The exposed edge of a β-sheet poses a particular chemical problem: its free backbone amides and carbonyls need partners in register, while the side chains around them mix grease with charge. The site here, on the NUDIX-family ADP-ribose pyrophosphatase YjhB from Thermoactinomycetaceae, is such an edge with a helix alongside. All the structures and binding effects below come from computation, not measurement.

Target sequence: MKDRGSVILIRGNRVALIKRVRDGMTFYVIPGGRIKEGESPEDATIREAFEELGVTIAIKERVAIIEFNGGLQYYFLGEITGGTFGTGQGKEFTQLDRKRGTFETVWMEIKDLADHDVRPREIADLLLTGSVK

Starting minibinder, 74 residues: MKFEKKKIISGGYSRIIMQNTDGQLKLTARLENGQWSYTIAEPPAKLSKKEIKKIIKEMKKEFKKVLKEFKKKQ

The two are predicted to dock like this:
């Protein structure tokens, strides 16, 4: 399992998520992706923010690390420094080998995270409790 | 690393929360769909990948003990 870097972007009372629809299920994920060989978790996260969201970011802090299936997932609080949200052109938007899923950037009100399948739930819980702001 | 507080949140062992002795690390194990994940919340900024993996290894050991004790009570 490869390690991953992901970014929490907050604007007002909303957080940036990727809405996925796959096999008839709707779920939401924190933007991010696999860390490449020779790439730091921070650099991977910055690269993935541009690819998935169309934004440049500054990393503020590492707020959580999750181990799952032998891989480490790094979660960073970030700040948008440029670009235009929703204009990502990474392979998730353009690859033909996406299975039956869809991929859409959204801003979701933090209070609504409890009402949706937001993954990982540990991060949604940190946002809901105000531990990350 | 030593663990002093353990909390099982209802839902049939779906979440176990621990802290190390000094309370510096917030550690959670979560079971969902037969899969465990292990979370370090608000980690110290200077933890290296090697240190992170060591913490996760110790978490897994301790969580296995907690689960074994819980099953004995059923």
């Amino acid at each position: 399992m490869k390690d991953r870097g992901s970014v929490i972007l907050i604007r007002g009372n909303r957080v940036a998520l990727i809405k996925r629809v796959r096999d008839g299920m709707t779920f939401y994920v924190i933007p991010g992706g696999r860390i490449k060989e020779g790439e730091s978790p921070e650099d991977a996260t910055i690269r993935e923010a541009f690819e998935e969201l169309g934004v440049t970011i500054a990393i503020k802090e590492r707020v959580a690390i999750i181990e799952f299936n032998g891989g480490l997932q790094y979660y960073f609080l970030g700040e948008i420094t440029g670009g235009t949200f929703g204009t990502g052109q990474g392979k998730e938007f353009t690859q033909l080998d996406r299975k039956r899923g869809t991929f859409e950037t959204v801003w979701m009100e933090i209070k609504d995270l409890a009402d949706h399948d937001v993954r990982p739930r540990e991060i949604a819980d940190l946002l809901l409790t105000g531990s990350v702001k | 690393m030593k663990f002093e507080k353990k909390k099982i949140i209802s839902g049939g062992y779906s979440r176990i929360i621990m802290q190390n002795t000094d309370g510096q690390l917030k550690l959670t194990a979560r079971l969902e769909n037969g899969q465990w994940s292990y979370t370090i919340a608000e980690p110290p900024a200077k933890l290296s990948k090697k240190e992170i993996k060591k913490i996760i290894k110790e978490m897994k050991k301790e969580f296995k003990k907690v689960l074994k004790e819980f099953k004995k009570k059923q």

The binder begins by extending the target's sheet. Tyr38 and Ile40 of its fourth strand, and Glu42 just beyond, pair backbone to backbone with target Glu67, Ile65 and Val63. The following loop holds target Arg62, and the binder's helix lies across target Ile65, Glu67 and Leu72. Each candidate is made from the parent sequence, meaning the best design so far.

## Candidate 1: I40W/I52G

Judged against the parent sequence, I40W/I52G confers greatly diminished predicted binding. Binder Ile40 pairs with the backbone of target Ile65, and Ile52 reaches the same residue from the binder's helix. The variant has no reliably modelled pose. Tryptophan may crowd the junction, while glycine removes packing and could loosen the helix, but the two effects cannot be separated.

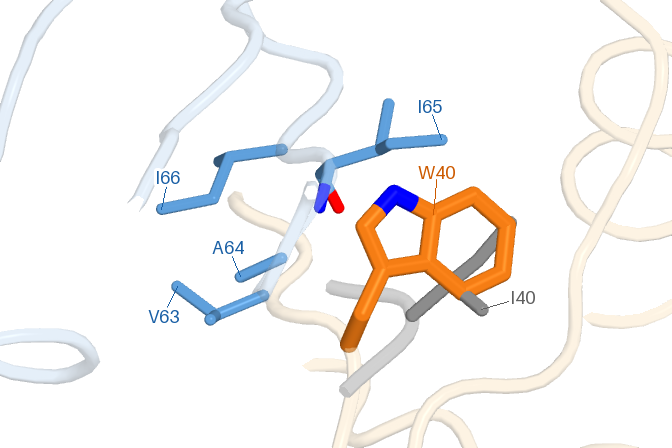
I40W laid onto the parent's pose near target Val63, Ala64, Ile65 and Ile66, with the old side chain gray, the new one orange and target residues blue. Dashes in these pictures mark polar contacts in a single prediction; the text goes by what most predictions agree on, which may be fewer bonds.

## Candidate 2: R15Y/I40M

The way I see it, R15Y/I40M is a loss for predicted binding. Neither arginine nor tyrosine at binder position 15 holds a steady contact here, and Met40 keeps the backbone bond to target Ile65. The contacts leave the loss unexplained, although methionine does give up the β-branching that suits a strand.

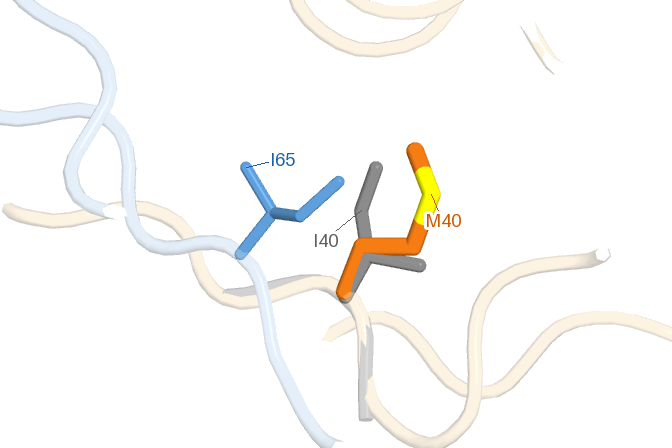
I40M beside target Ile65.

## Candidate 3: N20T/T28S

The computed affinity conferred by N20T/T28S exceeds that of the parent sequence. Binder Thr28 had no steady partner, whereas Ser28 hydrogen-bonds to Glu122 on the target helix. Binder Arg15 gains a salt bridge to that carboxylate, and Ser37 gives up its bond to it. This rearrangement plausibly helps, though Thr20, which makes no lasting contact, could contribute through the fold. Both mutations are carried forward.

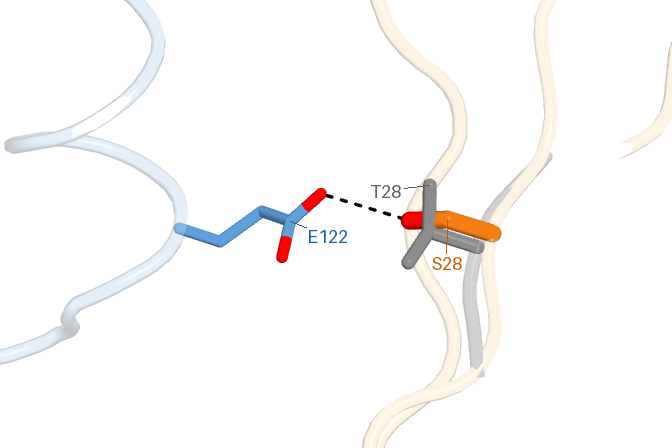
T28S beside target Glu122.

## Candidate 4: I40P/K49Q

I40P/K49Q falls in the severely compromised class for predicted affinity. In the parent, binder Ile40 pairs with target Ile65, while Lys49 bridges to target Asp3 and rests on Leu72. No dependable complex emerges for the variant. I suspect the proline, which lacks an amide hydrogen and fits poorly in a paired strand, but it is not tested alone.

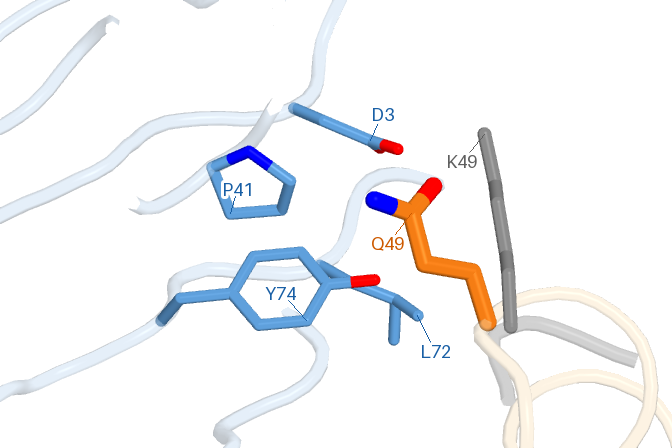
K49Q with target Asp3, Pro41, Leu72 and Tyr74.

## Candidate 5: R30S/Y38E

R30S/Y38E is predicted to render the binder far less potent at binding the target. Binder Arg30 lay against target Arg121 and formed salt bridges with Glu122 and Asp125, while Tyr38 paired with target Glu67. The variant cannot be placed with confidence. Removing a cation from one acidic patch and adding an anion beside another is probably costly.

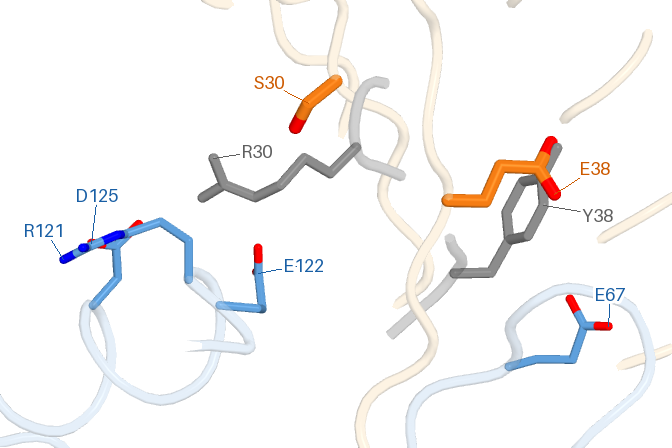
R30S/Y38E superposed on the parent's pose, with target Glu67, Arg121, Glu122 and Asp125.

## Candidate 6: R15Q/A45V

Compared with the parent sequence, R15Q/A45V confers diminished binding in the prediction. Binder Gln15 loses the arginine's salt bridge to target Glu122. Binder Ser28 and Thr39 also let go of that glutamate, although Ser37 regains it. Valine at 45 only grazes target Arg62, as alanine did, so the disturbance around Glu122 seems the likelier cause.

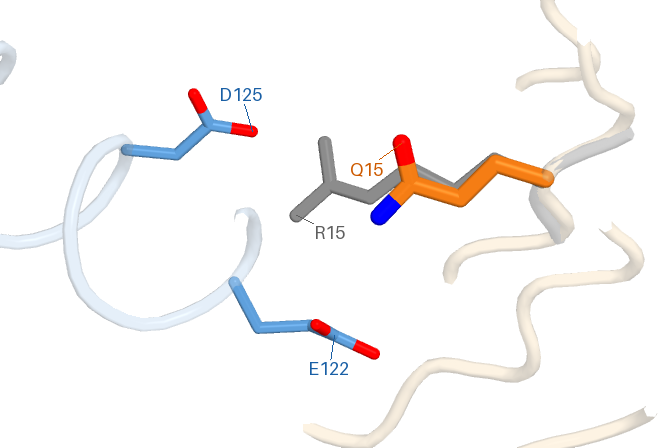
R15Q with target Glu122 and Asp125.

## Candidate 7: Y38R/P44A

I read Y38R/P44A as a large loss for modelled binding. Binder Arg38 forms a salt bridge with target Glu67 in place of the tyrosine's backbone pairing, and Ala44 loses the proline's backbone bond to target Arg62. Binder Arg15, Ser28 and Arg30 also shed contacts with the target helix. The new ion pair apparently cannot make up for all this.

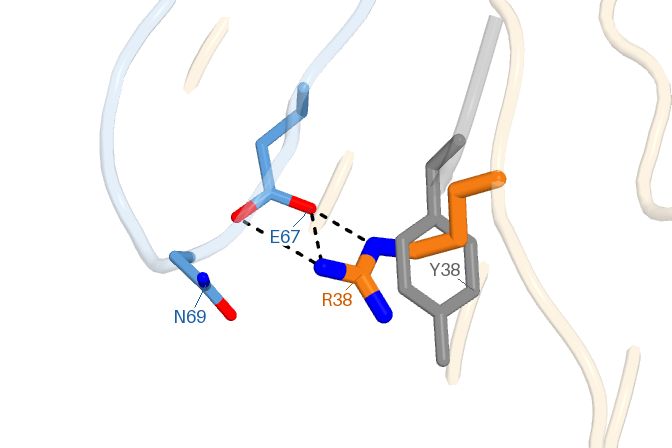
Y38R with target Glu67 and Asn69.

## Candidate 8: I40L/K60M

The expected affinity of I40L/K60M trails far behind that of the parent sequence. Binder Leu40 preserves the backbone bond to target Ile65, but Met60 only brushes target Glu67, where lysine made a salt bridge. Methionine offers similar reach without the charge, which suggests an electrostatic loss, though leucine may add its own cost.

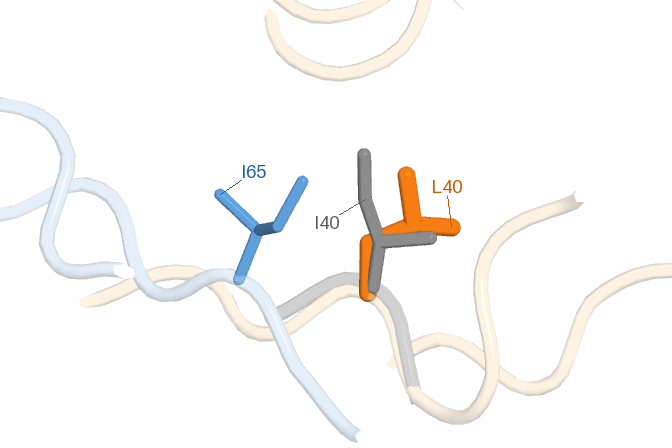
I40L beside target Ile65.

## Candidate 9: A41L/I56K

Predicted affinity for A41L/I56K is heavily compromised. Locally, both mutations look productive: binder Leu41 settles on target Leu126, which alanine hardly reached, and Lys56 adds a salt bridge to the existing contact with target Glu67. However, binder Arg15 shifts from target Glu122 to Asp125, Ser28 releases Glu122, and Arg30 slips off target Arg121. Perhaps the added bulk, or a charge at a formerly hydrophobic position, unsettles the fit.

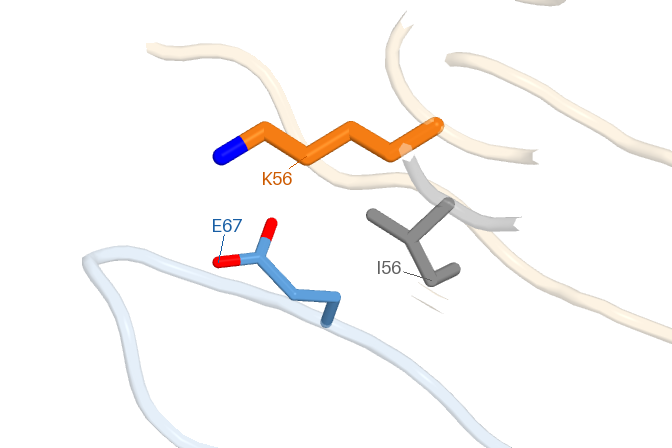
I56K beside target Glu67.

## Candidate 10: E32R/E42I

E32R/E42I leaves the binder much less potent in computed binding. Binder Glu32 skimmed target Arg121, and Glu42 paired with the backbone of target Val63; the variant has no trustworthy pose. Arg32 might repel the target arginine, or isoleucine might distort the loop leaving the strand, but both ideas are conjecture.

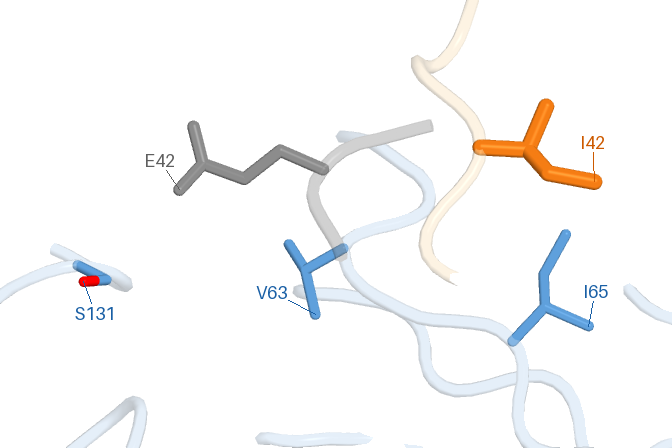
E42I laid onto the parent's pose, with target Val63, Ile65 and Ser131.

## Candidate 11: K5E/I56L

Judged against the parent sequence, K5E/I56L confers essentially no change in predicted binding. Binder position 5 has no steady target contact with either charge, and Leu56 lies against target Glu67 as isoleucine did. One aliphatic side chain seems able to replace another here. The parent is retained.

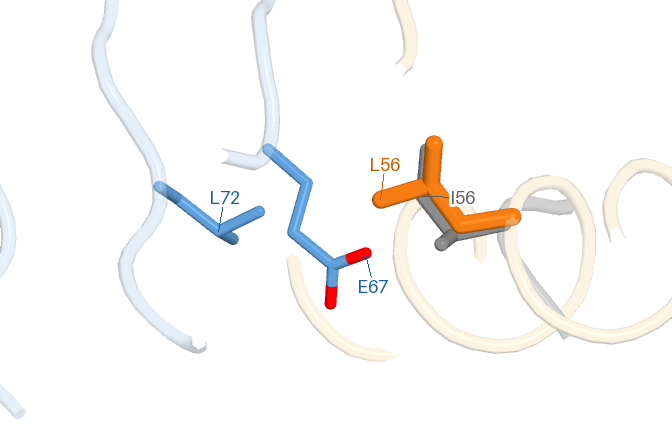
I56L with target Glu67 and Leu72.

## Candidate 12: L47I/K60L

To my eye, L47I/K60L is a major loss for predicted binding. Binder Ile47 barely reaches target Arg62, which the Leu47 backbone had hydrogen-bonded. Leu60 abandons the salt bridge to target Glu67, although binder Tyr38 now leans on that residue. Polar anchors disappear from both loop and helix, and either loss could matter.

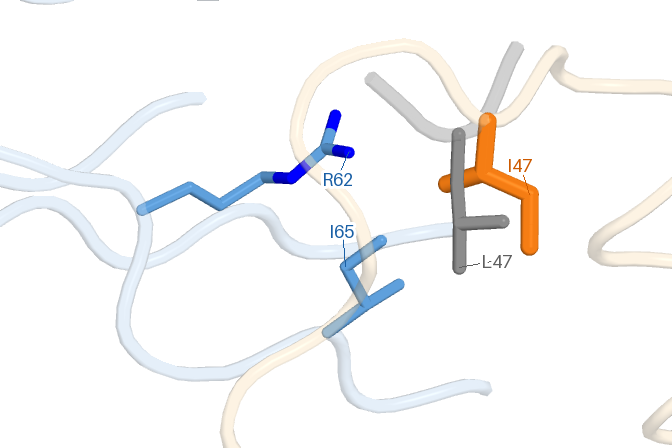
L47I with target Arg62 and Ile65.

## Candidate 13: G12T/K46N

The modelled affinity conferred by G12T/K46N roughly equals that of the parent sequence. Both positions lie in binder loops and make no persistent target contact before or after, which fits the indifference. Neither mutation is kept.

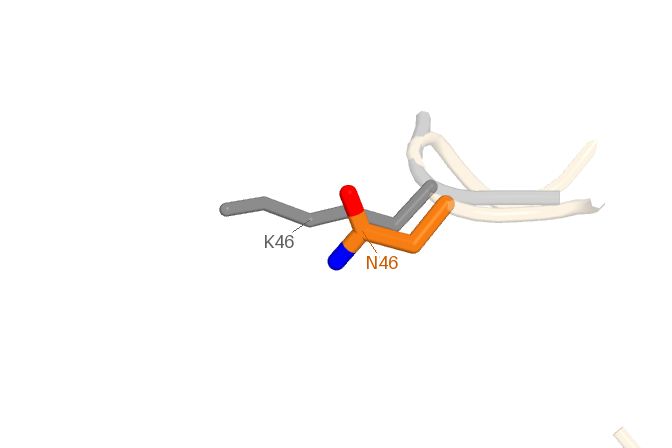
K46N, with no target residue near enough to draw.

## Candidate 14: Y38S/E42K

For Y38S/E42K, computed affinity is sharply compromised. The backbone bonds to target Glu67 and Val63 survive, and binder Lys42 even adds a salt bridge to target Glu61 and a hydrogen bond to the Ser131 backbone. Meanwhile, binder Ser37 replaces Arg15 and Ser28 at target Glu122, and Arg30 leaves target Arg121. That reshuffle, or the missing aromatic ring, may outweigh the additions; the contacts do not settle it.

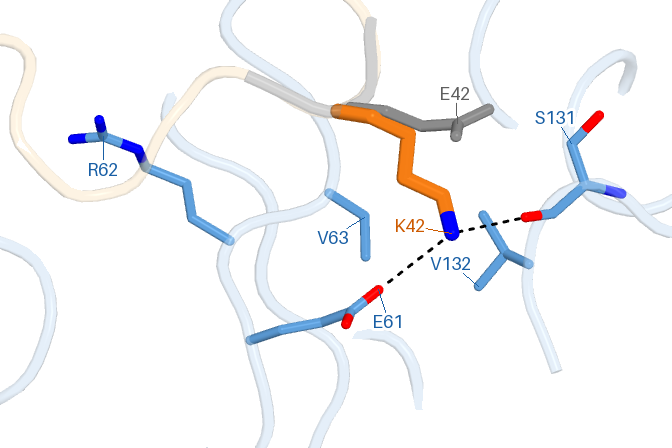
E42K with target Glu61, Arg62, Val63, Ser131 and Val132.

## Candidate 15: Q35R/T39M

Q35R/T39M makes the binder neither appreciably more nor less potent in predicted binding. Binder Arg35 stays on target Phe68 and adds a hydrogen bond to Asn69, while Met39 extends the threonine's contact with target Ile66 and Glu122 to Ala64. Binder Ser37 and Arg30 gain contacts with target Glu122, but Ser28 releases it, Arg15 moves to target Asp125, and Arg30 leaves target Arg121. Gains and losses may simply cancel, and the parent stays.

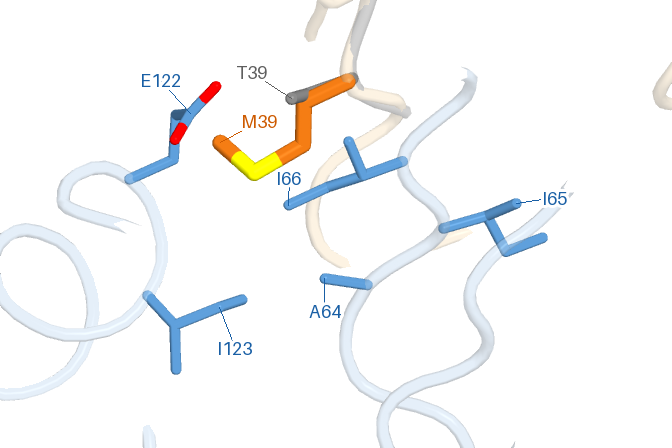
T39M with target Ala64, Ile65, Ile66, Glu122 and Ile123.

## Candidate 16: L47F/K60M

Relative to the parent sequence, L47F/K60M confers much weaker predicted binding. Binder Phe47 keeps the backbone bond to target Arg62, while Met60 trades the salt bridge with target Glu67 for a glancing touch. Binder Pro43 shifts from target Val63 to Ala64, and Arg15 gains target Asp125. Every replacement of Lys60 accompanies a large loss, which implicates its charge, although a second mutation is always present.

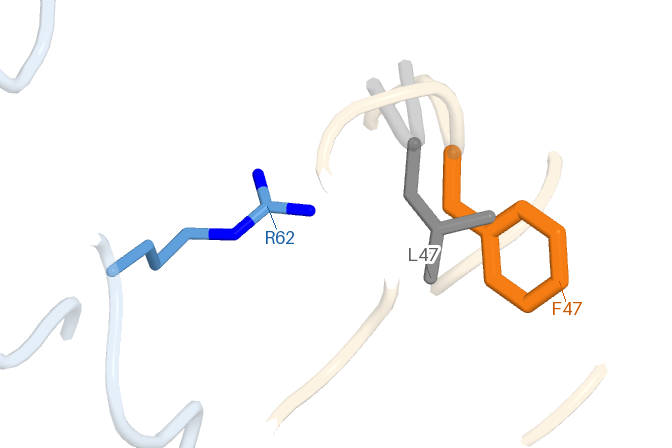
L47F beside target Arg62.

## Candidate 17: R15H/I40L

As I see it, R15H/I40L is a loss for computed binding. Binder His15, shorter than arginine and mostly neutral, scarcely meets target Glu122, and the salt bridge goes. Leu40 again maintains the pairing with target Ile65. The lost ion pair is a reasonable explanation, but a penalty from leucine cannot be excluded.

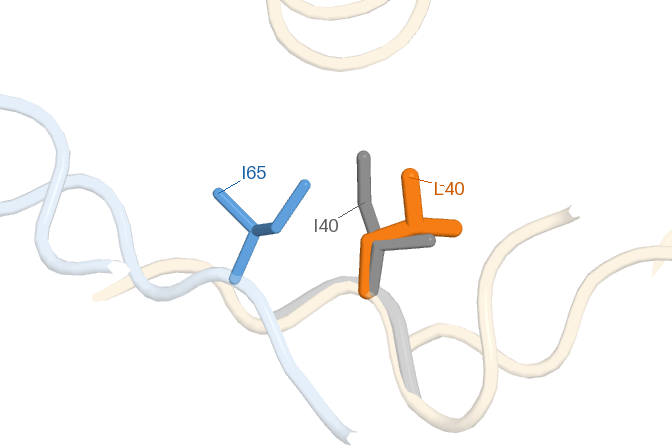
I40L next to target Ile65.

## Candidate 18: S37M/K49D

The predicted affinity of S37M/K49D surpasses that of the parent sequence. Binder Ser37 touched target Phe68; Met37 spans both Ile66 and Phe68, a hydrophobic patch suited to a flexible thioether. Asp49 surrenders the lysine's contacts with target Asp3 and Leu72 and only skirts Pro41, Arg62 and Tyr74.

Elsewhere, binder Tyr13 settles against target Arg121 and Asp125, hydrogen-bonding to the latter. Binder Arg15 and Ser28 release target Glu122, and Arg30 releases Asp125. The new packing plausibly outweighs these lost polar contacts. Both mutations are carried forward.

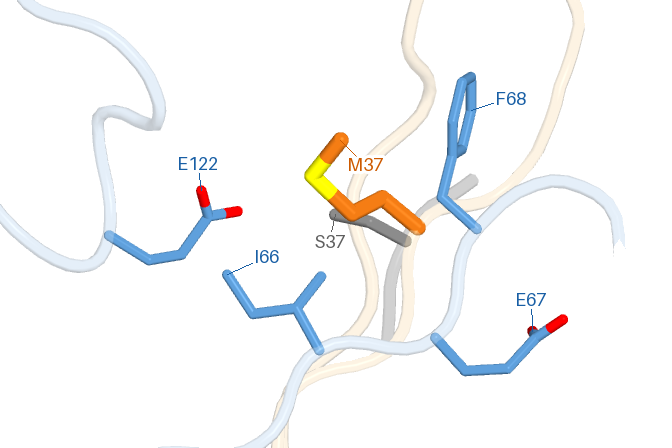
S37M with target Ile66, Glu67, Phe68 and Glu122.

## Candidate 19: Y38F/D49K

Y38F/D49K belongs in the compromised class for predicted affinity. Binder Phe38 keeps the backbone bond to target Glu67, and Lys49 recovers target Asp3 and Leu72. Binder Ile52 also gains contact with Leu72, while Tyr13 loses its packing against target Asp125. Since Met37 remains, the result suggests that Asp49, the Tyr38 hydroxyl or both contribute, in a way their direct contacts do not explain. The parent is retained.

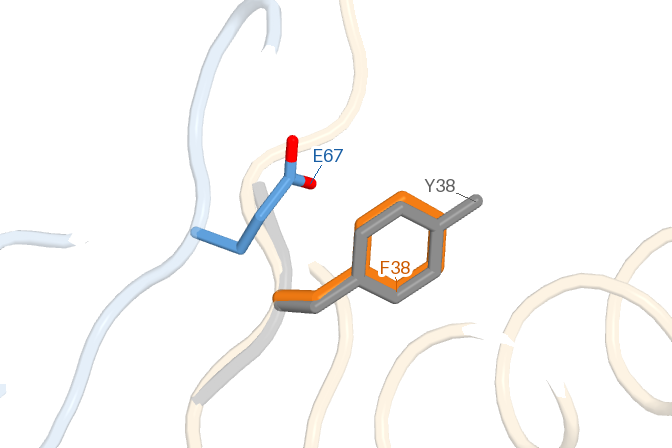
Y38F beside target Glu67.

## The resulting design

The best design overall is candidate 18, which carries N20T/T28S/S37M/K49D. It is predicted to bind better than the starting design, and its interface is modelled with confidence.

Final sequence: MKFEKKKIISGGYSRIIMQTTDGQLKLSARLENGQWMYTIAEPPAKLSDKEIKKIIKEMKKEFKKVLKEFKKKQ

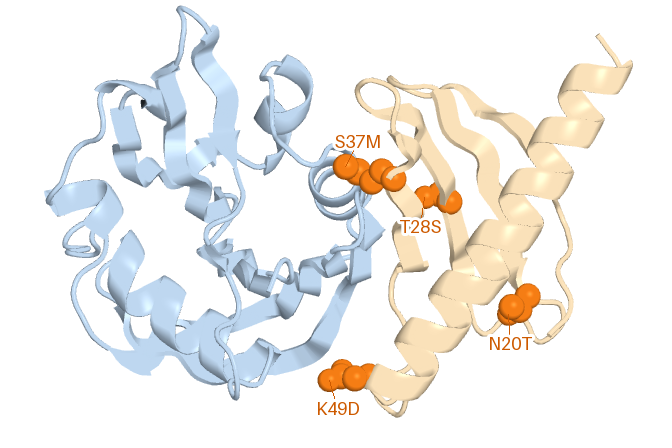
The whole final complex, with the target pale blue, the binder pale orange and side chains that differ from the start as orange spheres.

The predictions favor, first, an intact strand pairing from binder positions 38, 40 and 42 to target Glu67, Ile65 and Val63, with the backbones of binder Pro44 and Leu47 holding target Arg62. Tyrosine at 38, β-branched isoleucine at 40 and glutamate at 42 are the safest choices. Every candidate that replaces one fares worse, even when the backbone bond survives, though the mutations always come in pairs.

On the binder's helix, they favor a cationic Lys60 facing target Glu67, an aliphatic Ile52 over target Ile65, and isoleucine or leucine at 56. Position 49 need not bridge to target Asp3, since aspartate there does well alongside a hydrophobic Met37 covering target Ile66 and Phe68. The acidic Glu122 and Asp125 on the target helix suit cations and hydrogen-bond donors, supplied in the final design by binder Arg30 and Tyr13. Binder Arg15 also seems worth keeping, although its salt bridge does not persist.

The predictions argue against proline or great bulk in the paired strand, glycine in the packed helix, an uncharged residue at 60, and new salt bridges that come at the expense of existing pairing and packing.